# Mutating a minibinder against a Bacteroidota nucleotidyltransferase family protein

The target is a nucleotidyltransferase family protein from Bacteroidota.

Target sequence: MTDRKKQLISYLENCPQIIDTLKICNDYGLPEYYLAGGAVTQLLWNNILGRPNLENVKDFDIVYYCDTEDSLVEKSHQRNIEKIAAHTFKLDITNQAYVYQWYPKKFGSVIEKFSTTRQGIETWLSAFAIGVRMESDKLEIFAPYGLDDAFDMIVRPNRLTMTKNNYVIMTKSFKSRWHNINILPWD

Starting binder: METPEQKLRRAMRELRRRHEEGGPNALTQDDFADRIVRVIYALARRARANREQLRRLFQMGREFLAQ

Predicted structure:
């Protein structure tokens, strides 16, 4: 296990809201779930900057994969899990099996149908393509592009899965809350 | 020995009874559907259901909710 992975695990273990959420998702039985993306990287940035763990964090993104349930069942999962959670952070729960159906309308790019949760995470910006799950009471990290962009506070574009406009909007929001991040230009 | 399908059918009948009774134990329609989803996942996990079994359980839930 790399030093950066060990450090991220330590930060995650010291955030009771994230740990409680992972335990709930695991006990609930969400298939192939990860708590991933924004909150993980933002927690990392807050710790690097010496800030409270969840300062300026808006919500927790939870991704999972189930192609045997109806696409509308994800709302039921969200309601069920939010009722159990001890914290008030919004949980955005998204079934990766159905992202290809709505992604073009929201982000302006066509995306392939996924066959795993990990494939969904692989389409995100490298700084946010980090997922965590609980396996046998231990944290497992999935980071297909590594942890260096997140640790180095670099946000890098992904021209394969988003538009320039969406990248600019998204990164303005991050920069307004974490001024130290280095937003690489689209071009 | 009860199959996961038989367990689900029994659980759905009990949830429907509570849904229809009213009073302090009454379930809203959304609560009814949400509890069925939780039961499906719990049964599937306990039985180590494969994809076809999980699909069948969700089909049963949809048909029951449409009644």
């Amino acid at each position: 296990m790399t030093d950066r992975k060990k450090q991220l695990i330590s930060y995650l273990e010291n955030c009771p809201q994230i740990i409680d959420t992972l335990k709930i998702c695991n006990d609930y039985g969400l298939p192939e779930y990860y708590l991933a993306g924004g909150a993980v990287t933002q927690l990392l940035w807050n710790n690097i900057l010496g800030r409270p763990n969840l300062e300026n964090v808006k919500d927790f993104d939870i991704v999972y994969y189930c192609d045997t349930e109806d696409s509308l069942v994800e709302k039921s999962h969200q309601r069920n899990i939010e009722k159990i959670a001890a914290h008030t952070f919004k949980l955005d729960i998204t079934n990766q099996a159905y992202v290809y159906q709505w992604y073009p309308k929201k982000f302006g790019s066509v995306i392939e149908k996924f066959s795993t949760t990990r494939q969904g995470i692989e389409t995100w910006l490298s700084a946010f393509a980090i997922g965590v799950r609980m396996e046998s009471d231990k944290l497992e990290i999935f980071a297909p592009y590594g942890l260096d962009d997140a640790f180095d506070m670099i946000v890098r574009p992904n021209r394969l899965t988003m538009t320039k406009n969406n990248y600019v909007i998204m990164t303005k929001s991050f920069k307004s809350r974490w001024h130290n991040i280095n937003i690489l230009p689209w071009d | 020995m009860e199959t996961p399908e038989q367990k689900l059918r029994r659980a759905m009948r009990e949830l429907r009874r509570r849904h229809e009774e009213g009073g302090p134990n009454a379930l809203t329609q959304d609560d009814f559907a949400d509890r069925i989803v939780r039961v499906i996942y719990a049964l599937a996990r306990r039985a180590r259901a494969n994809r076809e079994q999980l699909r069948r359980l969700f089909q049963m839930g949809r048909e029951f909710l449409a009644q």

Every structure and effect on binding here is a prediction model's presumably reasonable guess, not a measurement.

## Step 1: Asp30Gln

The Asp30Gln form of the binder is predicted to grip the target far more tightly than the starting design. Asp30, on the binder's second helix, has no steady partner, whereas glutamine lies against target Arg79 and hydrogen bonds to it. Aspartate might seem the natural match for an arginine, but the longer, neutral side chain apparently reaches it better. This variant becomes the incumbent, the design to beat.

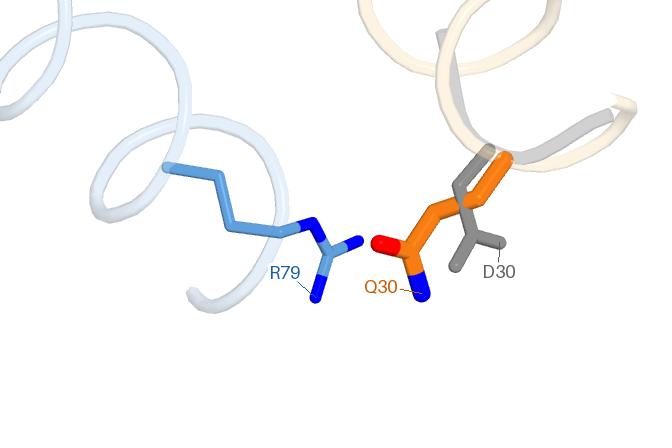
Asp30Gln, with the old side chain in gray, the new one in orange and target Arg79 in blue. Each close-up shows one of several predicted models, with close polar atoms joined by dashes; the text goes by what most predictions agree on, which may be fewer bonds.

## Step 2: Asp34Ser

Relative to the incumbent, Asp34Ser greatly weakens the predicted association. Asp34, a turn further along helix 2, forms a salt bridge with target Arg79 and a hydrogen bond with target Ser76. Serine still touches both but makes neither bond. A new hydrogen bond to target Asn80 and new salt bridges elsewhere, including one from binder Asp31 to Arg79, do not appear to compensate. Asp34 stays.

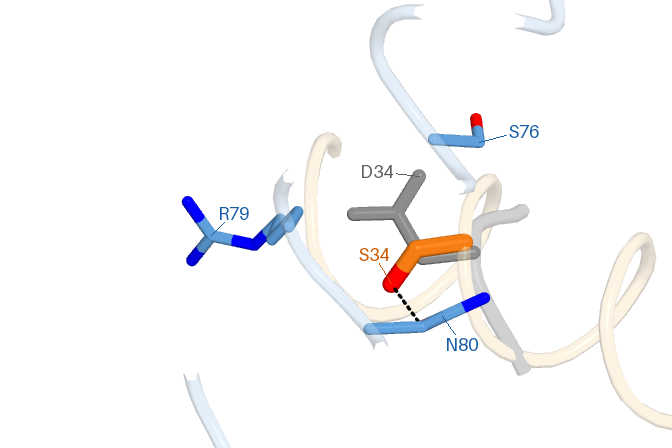
Asp34Ser beside target Ser76, Arg79 and Asn80.

## Step 3: Asp34Ile

Built from the incumbent, the Asp34Ile variant is modelled as much the weaker binder. Isoleucine rests against target Ser76, but its hydrocarbon side chain cannot replace aspartate's polar bonds. The salt bridge from binder Asp31 to target Lys83 also disappears. Together with the serine result, this suggests that the site needs a negative charge and a hydrogen bond acceptor.

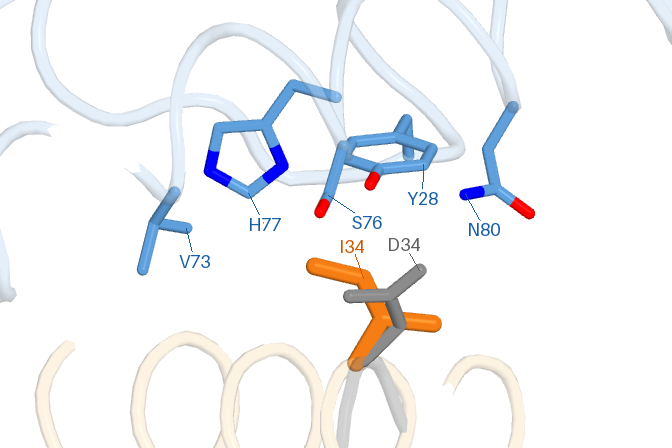
Asp34Ile, with the old binder laid onto the new pose, near target Val73, Ser76, His77 and Asn80.

## Step 4: Tyr41Ile

The Tyr41Ile form is expected to hold the target far less tightly than the incumbent. Tyr41, on helix 2, lies against the target's stretch from Tyr28 to Pro31 and against His77, while hydrogen bonding to Glu69 and His77. With isoleucine, the binder cannot be placed reliably. Losing both the broad ring and its hydroxyl is a likely cause, and tyrosine is kept.

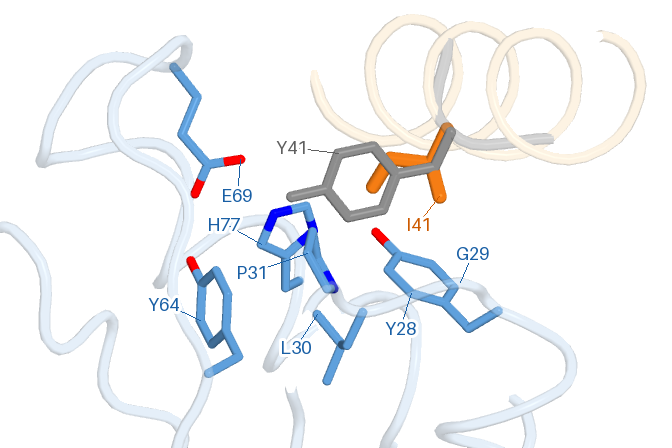
Tyr41Ile laid onto the earlier design's pose, near target Tyr28 to Pro31, Glu69 and His77.

## Step 5: Val37Leu

Compared with the incumbent, Val37Leu sharply weakens the computed association. The binder's Val37 sits between Asp34 and Tyr41 on the same helical face, nestled against target Val73 and Ser76. Leucine is also hydrophobic, yet it leaves the binder's position uncertain. Its extra length may not fit where the two helices meet, so valine remains.

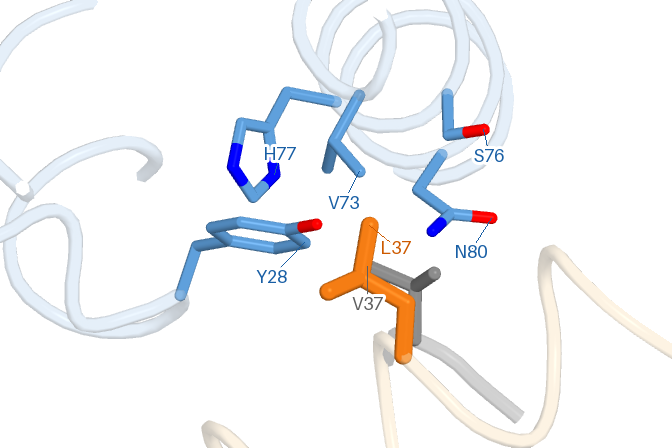
Val37Leu among target Tyr28, Val73, Ser76, His77 and Asn80.

## Step 6: Arg45Lys

The Arg45Lys variant, made from the incumbent, is predicted to be the stronger binder. At this helix 2 position, both residues touch target Asp27 and hydrogen bond to the backbone of target Asn26 and Asp27. A flexible side chain with a positive tip suits backbone carbonyl oxygens, but the unchanged contacts do not explain why lysine does better. Lys45 joins Gln30 in the incumbent.

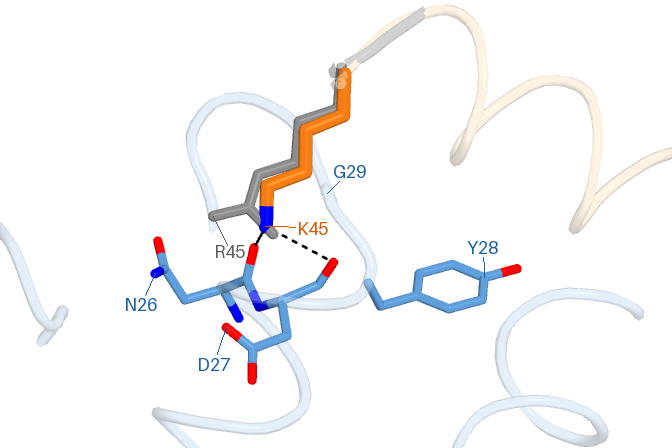
Arg45Lys beside target Asn26, Asp27, Tyr28 and Gly29.

## Step 7: Arg62Asn

The Arg62Asn form has a far looser predicted grip than the incumbent. Arg62, on the binder's third helix, only grazes target Thr68 and Asp70, yet the asparagine variant has no dependable placement. Such light contact does not account for so large a drop, although a positive charge near this acidic loop may help at a distance. Arg62 is retained.

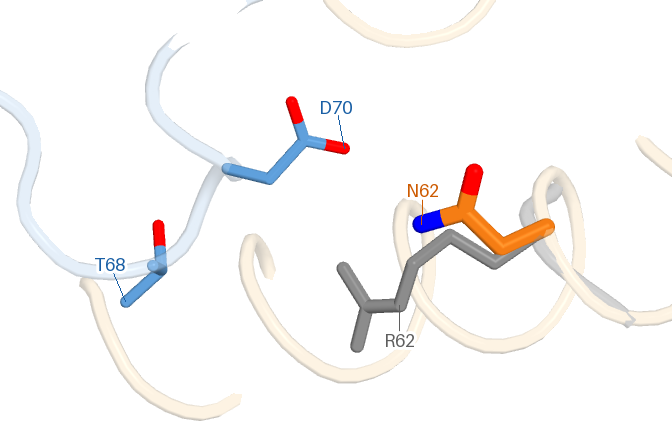
Arg62Asn laid onto the earlier design's pose, with target Thr68 and Asp70.

## Step 8: Lys45His

Relative to the incumbent, Lys45His greatly weakens the modelled association. Histidine touches target Gly29 but gives up lysine's hydrogen bonds to the backbone of Asn26 and Asp27, and binder Tyr41 loses its own contact with Gly29. Shorter and mostly uncharged, histidine probably cannot serve the backbone groups that both lysine and arginine reach. Lysine stays.

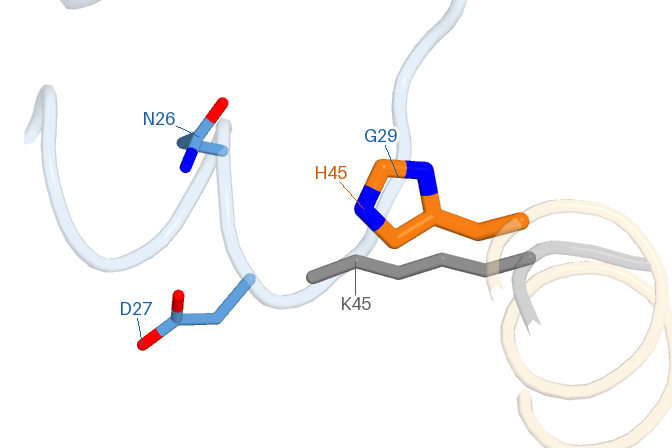
Lys45His near target Asn26, Asp27 and Gly29.

## Step 9: Tyr41Asn

Derived from the incumbent, the Tyr41Asn variant is computed to be much the weaker binder. Tyrosine spans the gap between the target's loop around Pro31 and its helix at His77, whereas asparagine yields no trustworthy complex. An amide can form hydrogen bonds, but this one likely lacks the reach and surface to replace the ring. The mutation is dropped.

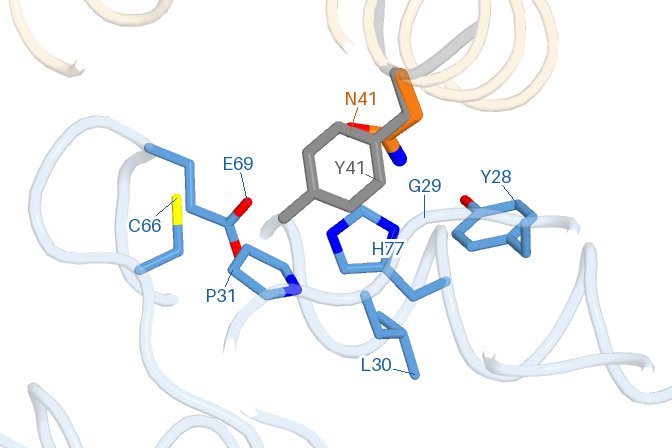
Tyr41Asn laid onto the earlier design's pose, with target Tyr28 to Pro31, Cys66, Glu69 and His77.

## Step 10: Val37Ile

The Val37Ile form is predicted to grip far less tightly than the incumbent. Isoleucine keeps valine's contact with target Val73 but loses the one with Ser76. It shares valine's branching and adds just one carbon, so this result and the leucine result both point to a space with little room to spare. Val37 stays.

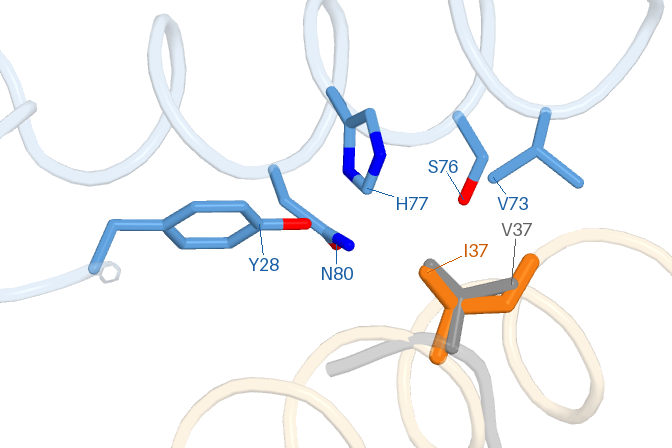
Val37Ile among target Tyr28, Val73, Ser76, His77 and Asn80.

## Step 11: Gln30Trp

Against the incumbent, Gln30Trp severely weakens the expected association. Glutamine touches and hydrogen bonds to target Arg79, but with tryptophan no convincing arrangement of the two proteins emerges. Aromatic rings can stack against arginine, though this one may be too bulky or rigid to stand in for a flexible amide. Glutamine is kept.

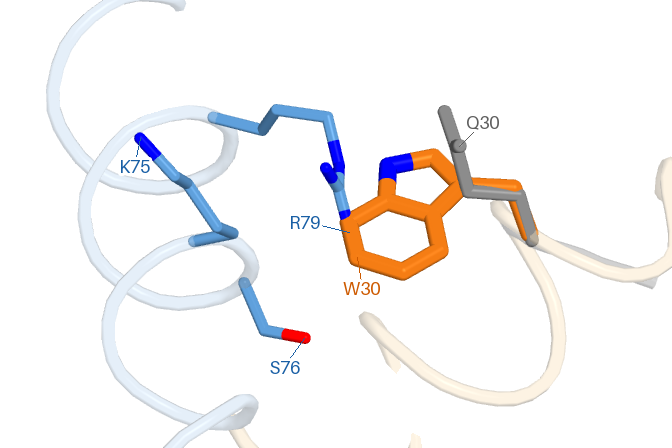
Gln30Trp laid onto the earlier design's pose, with target Lys75, Ser76 and Arg79.

## Step 12: Gln30Asp

The Gln30Asp variant puts the starting residue back into the incumbent and is predicted to be much the weaker binder. The hydrogen bond and packing with target Arg79 vanish, and aspartate again finds no lasting partner. This mirrors step 1 and shows that the preference for glutamine holds with Lys45 in place. Gln30 remains.

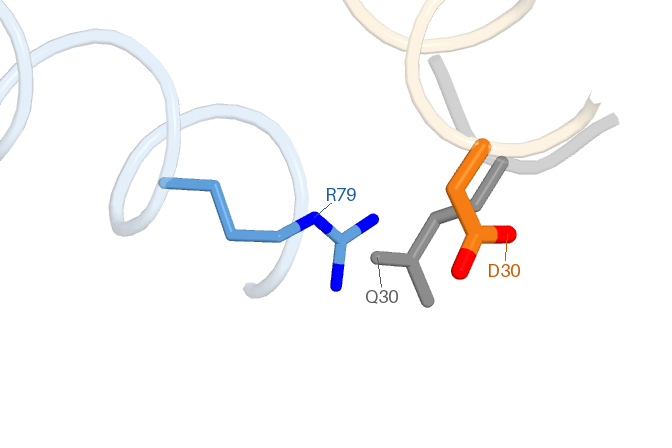
Gln30Asp beside target Arg79.

## Step 13: Arg55His

The Arg55His form is modelled to hold the target less tightly than the incumbent. On helix 3, both the old and new side chains lean against target Thr68. Across the interface, binder Arg38 loses touch with target Ile84, which could reflect a small shift in how the binder sits. The local contacts do not explain the decline, and Arg55 stays.

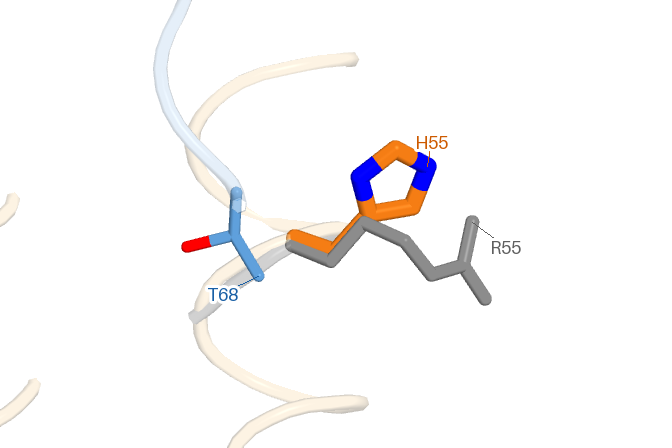
Arg55His next to target Thr68.

## Step 14: Phe58Leu

Relative to the incumbent, Phe58Leu greatly strengthens the predicted association. Phe58, on helix 3, touches target Glu69 and Val73, while the smaller leucine keeps only Glu69. Elsewhere, binder Lys45 gains packing and a further hydrogen bond with target Asn26. Binder Val37 parts from target Val73, and binder Tyr41 from target Tyr28 and Gly29.

One reading is that removing the ring lets the binder settle into a better position, even at the cost of some contacts. Leu58 is carried forward.

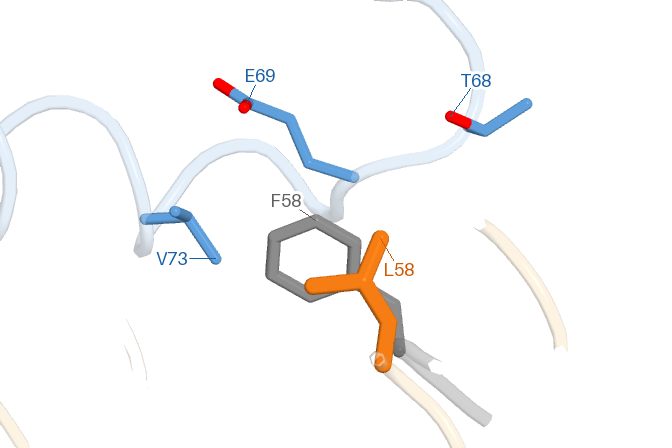
Phe58Leu with target Thr68, Glu69 and Val73.

## Step 15: Tyr41Arg

Built from the new incumbent, the Tyr41Arg variant is expected to be by far the weaker binder. Tyr41 now lies against target Pro31 and His77 and hydrogen bonds to Glu69. Arginine could in principle pair with that glutamate, but the variant has no reliable bound position. As with isoleucine and asparagine, the missing feature is probably a flat ring with a polar tip. Tyrosine stays.

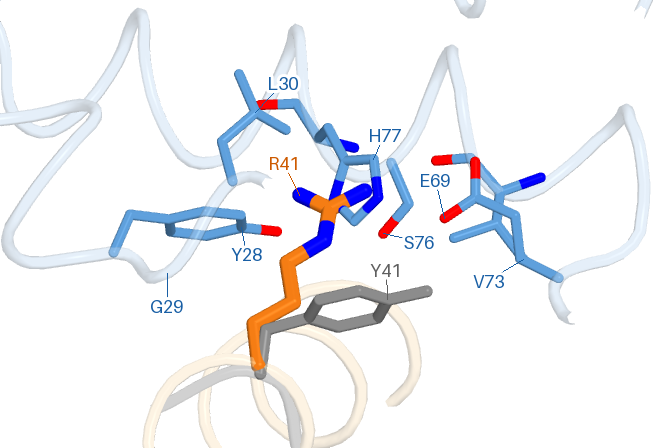
Tyr41Arg laid onto the earlier design's pose, near target Tyr28 to Leu30, Glu69 and His77.

## Step 16: Arg35Lys

The Arg35Lys form is predicted to grip about as tightly as the incumbent. Arg35, on helix 2, merely brushes target Asn80, and lysine makes no consistent contact. Binder Leu58 picks up a contact with target Thr68, to no evident benefit. A swap that preserves charge at the rim seems to matter little, and the incumbent keeps arginine.

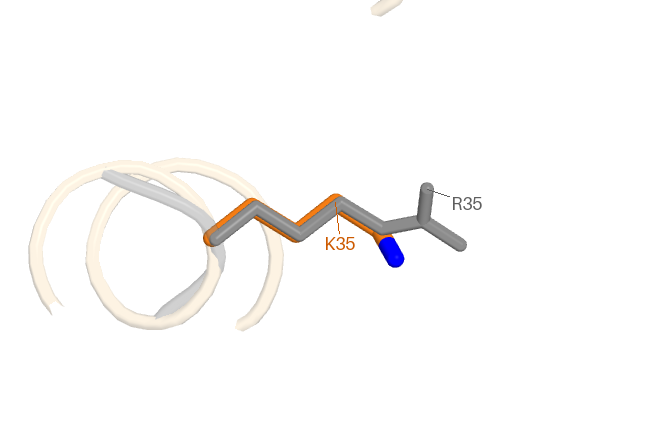
Arg35Lys, with no target residue close enough to be drawn.

## The resulting design: Asp30Gln, Arg45Lys and Phe58Leu

The best design in the series carries these three mutations. It is predicted to bind far better than the starting design, and its interface is modelled with confidence.

Final binder: METPEQKLRRAMRELRRRHEEGGPNALTQQDFADRIVRVIYALAKRARANREQLRRLLQMGREFLAQ

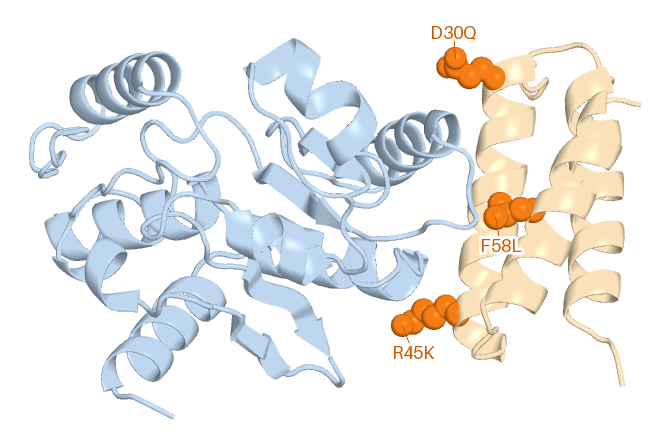
The whole final complex, with the target in pale blue, the binder in pale orange and the side chains changed by Asp30Gln, Arg45Lys and Phe58Leu as orange spheres.

## What this target wants from a binder

The predictions favor an interface carried by the binder's second helix. At its center, they prefer tyrosine at 41, with its ring against target Pro31 and His77 and its hydroxyl toward Glu69, and a compact valine at 37 against target Ser76.

Polar contacts flank this center. On one side, binder Gln30 offers a neutral amide and Asp34 a negative charge to target Arg79. On the other, a long, positive side chain at 45, preferably lysine, reaches target Asn26. Binder Asp31 and Arg51 form salt bridges with target Lys83 and Asp67 respectively, and binder Arg38 lies against target Tyr28 and Ile84, though no mutation tests these positions.

On helix 3, the predictions favor leucine over phenylalanine at 58 and keeping the arginines at 55 and 62. They argue against enlarging Val37, removing the charge of Asp34, replacing Tyr41 with a nonaromatic residue, or putting aspartate or tryptophan at 30 or histidine at 45.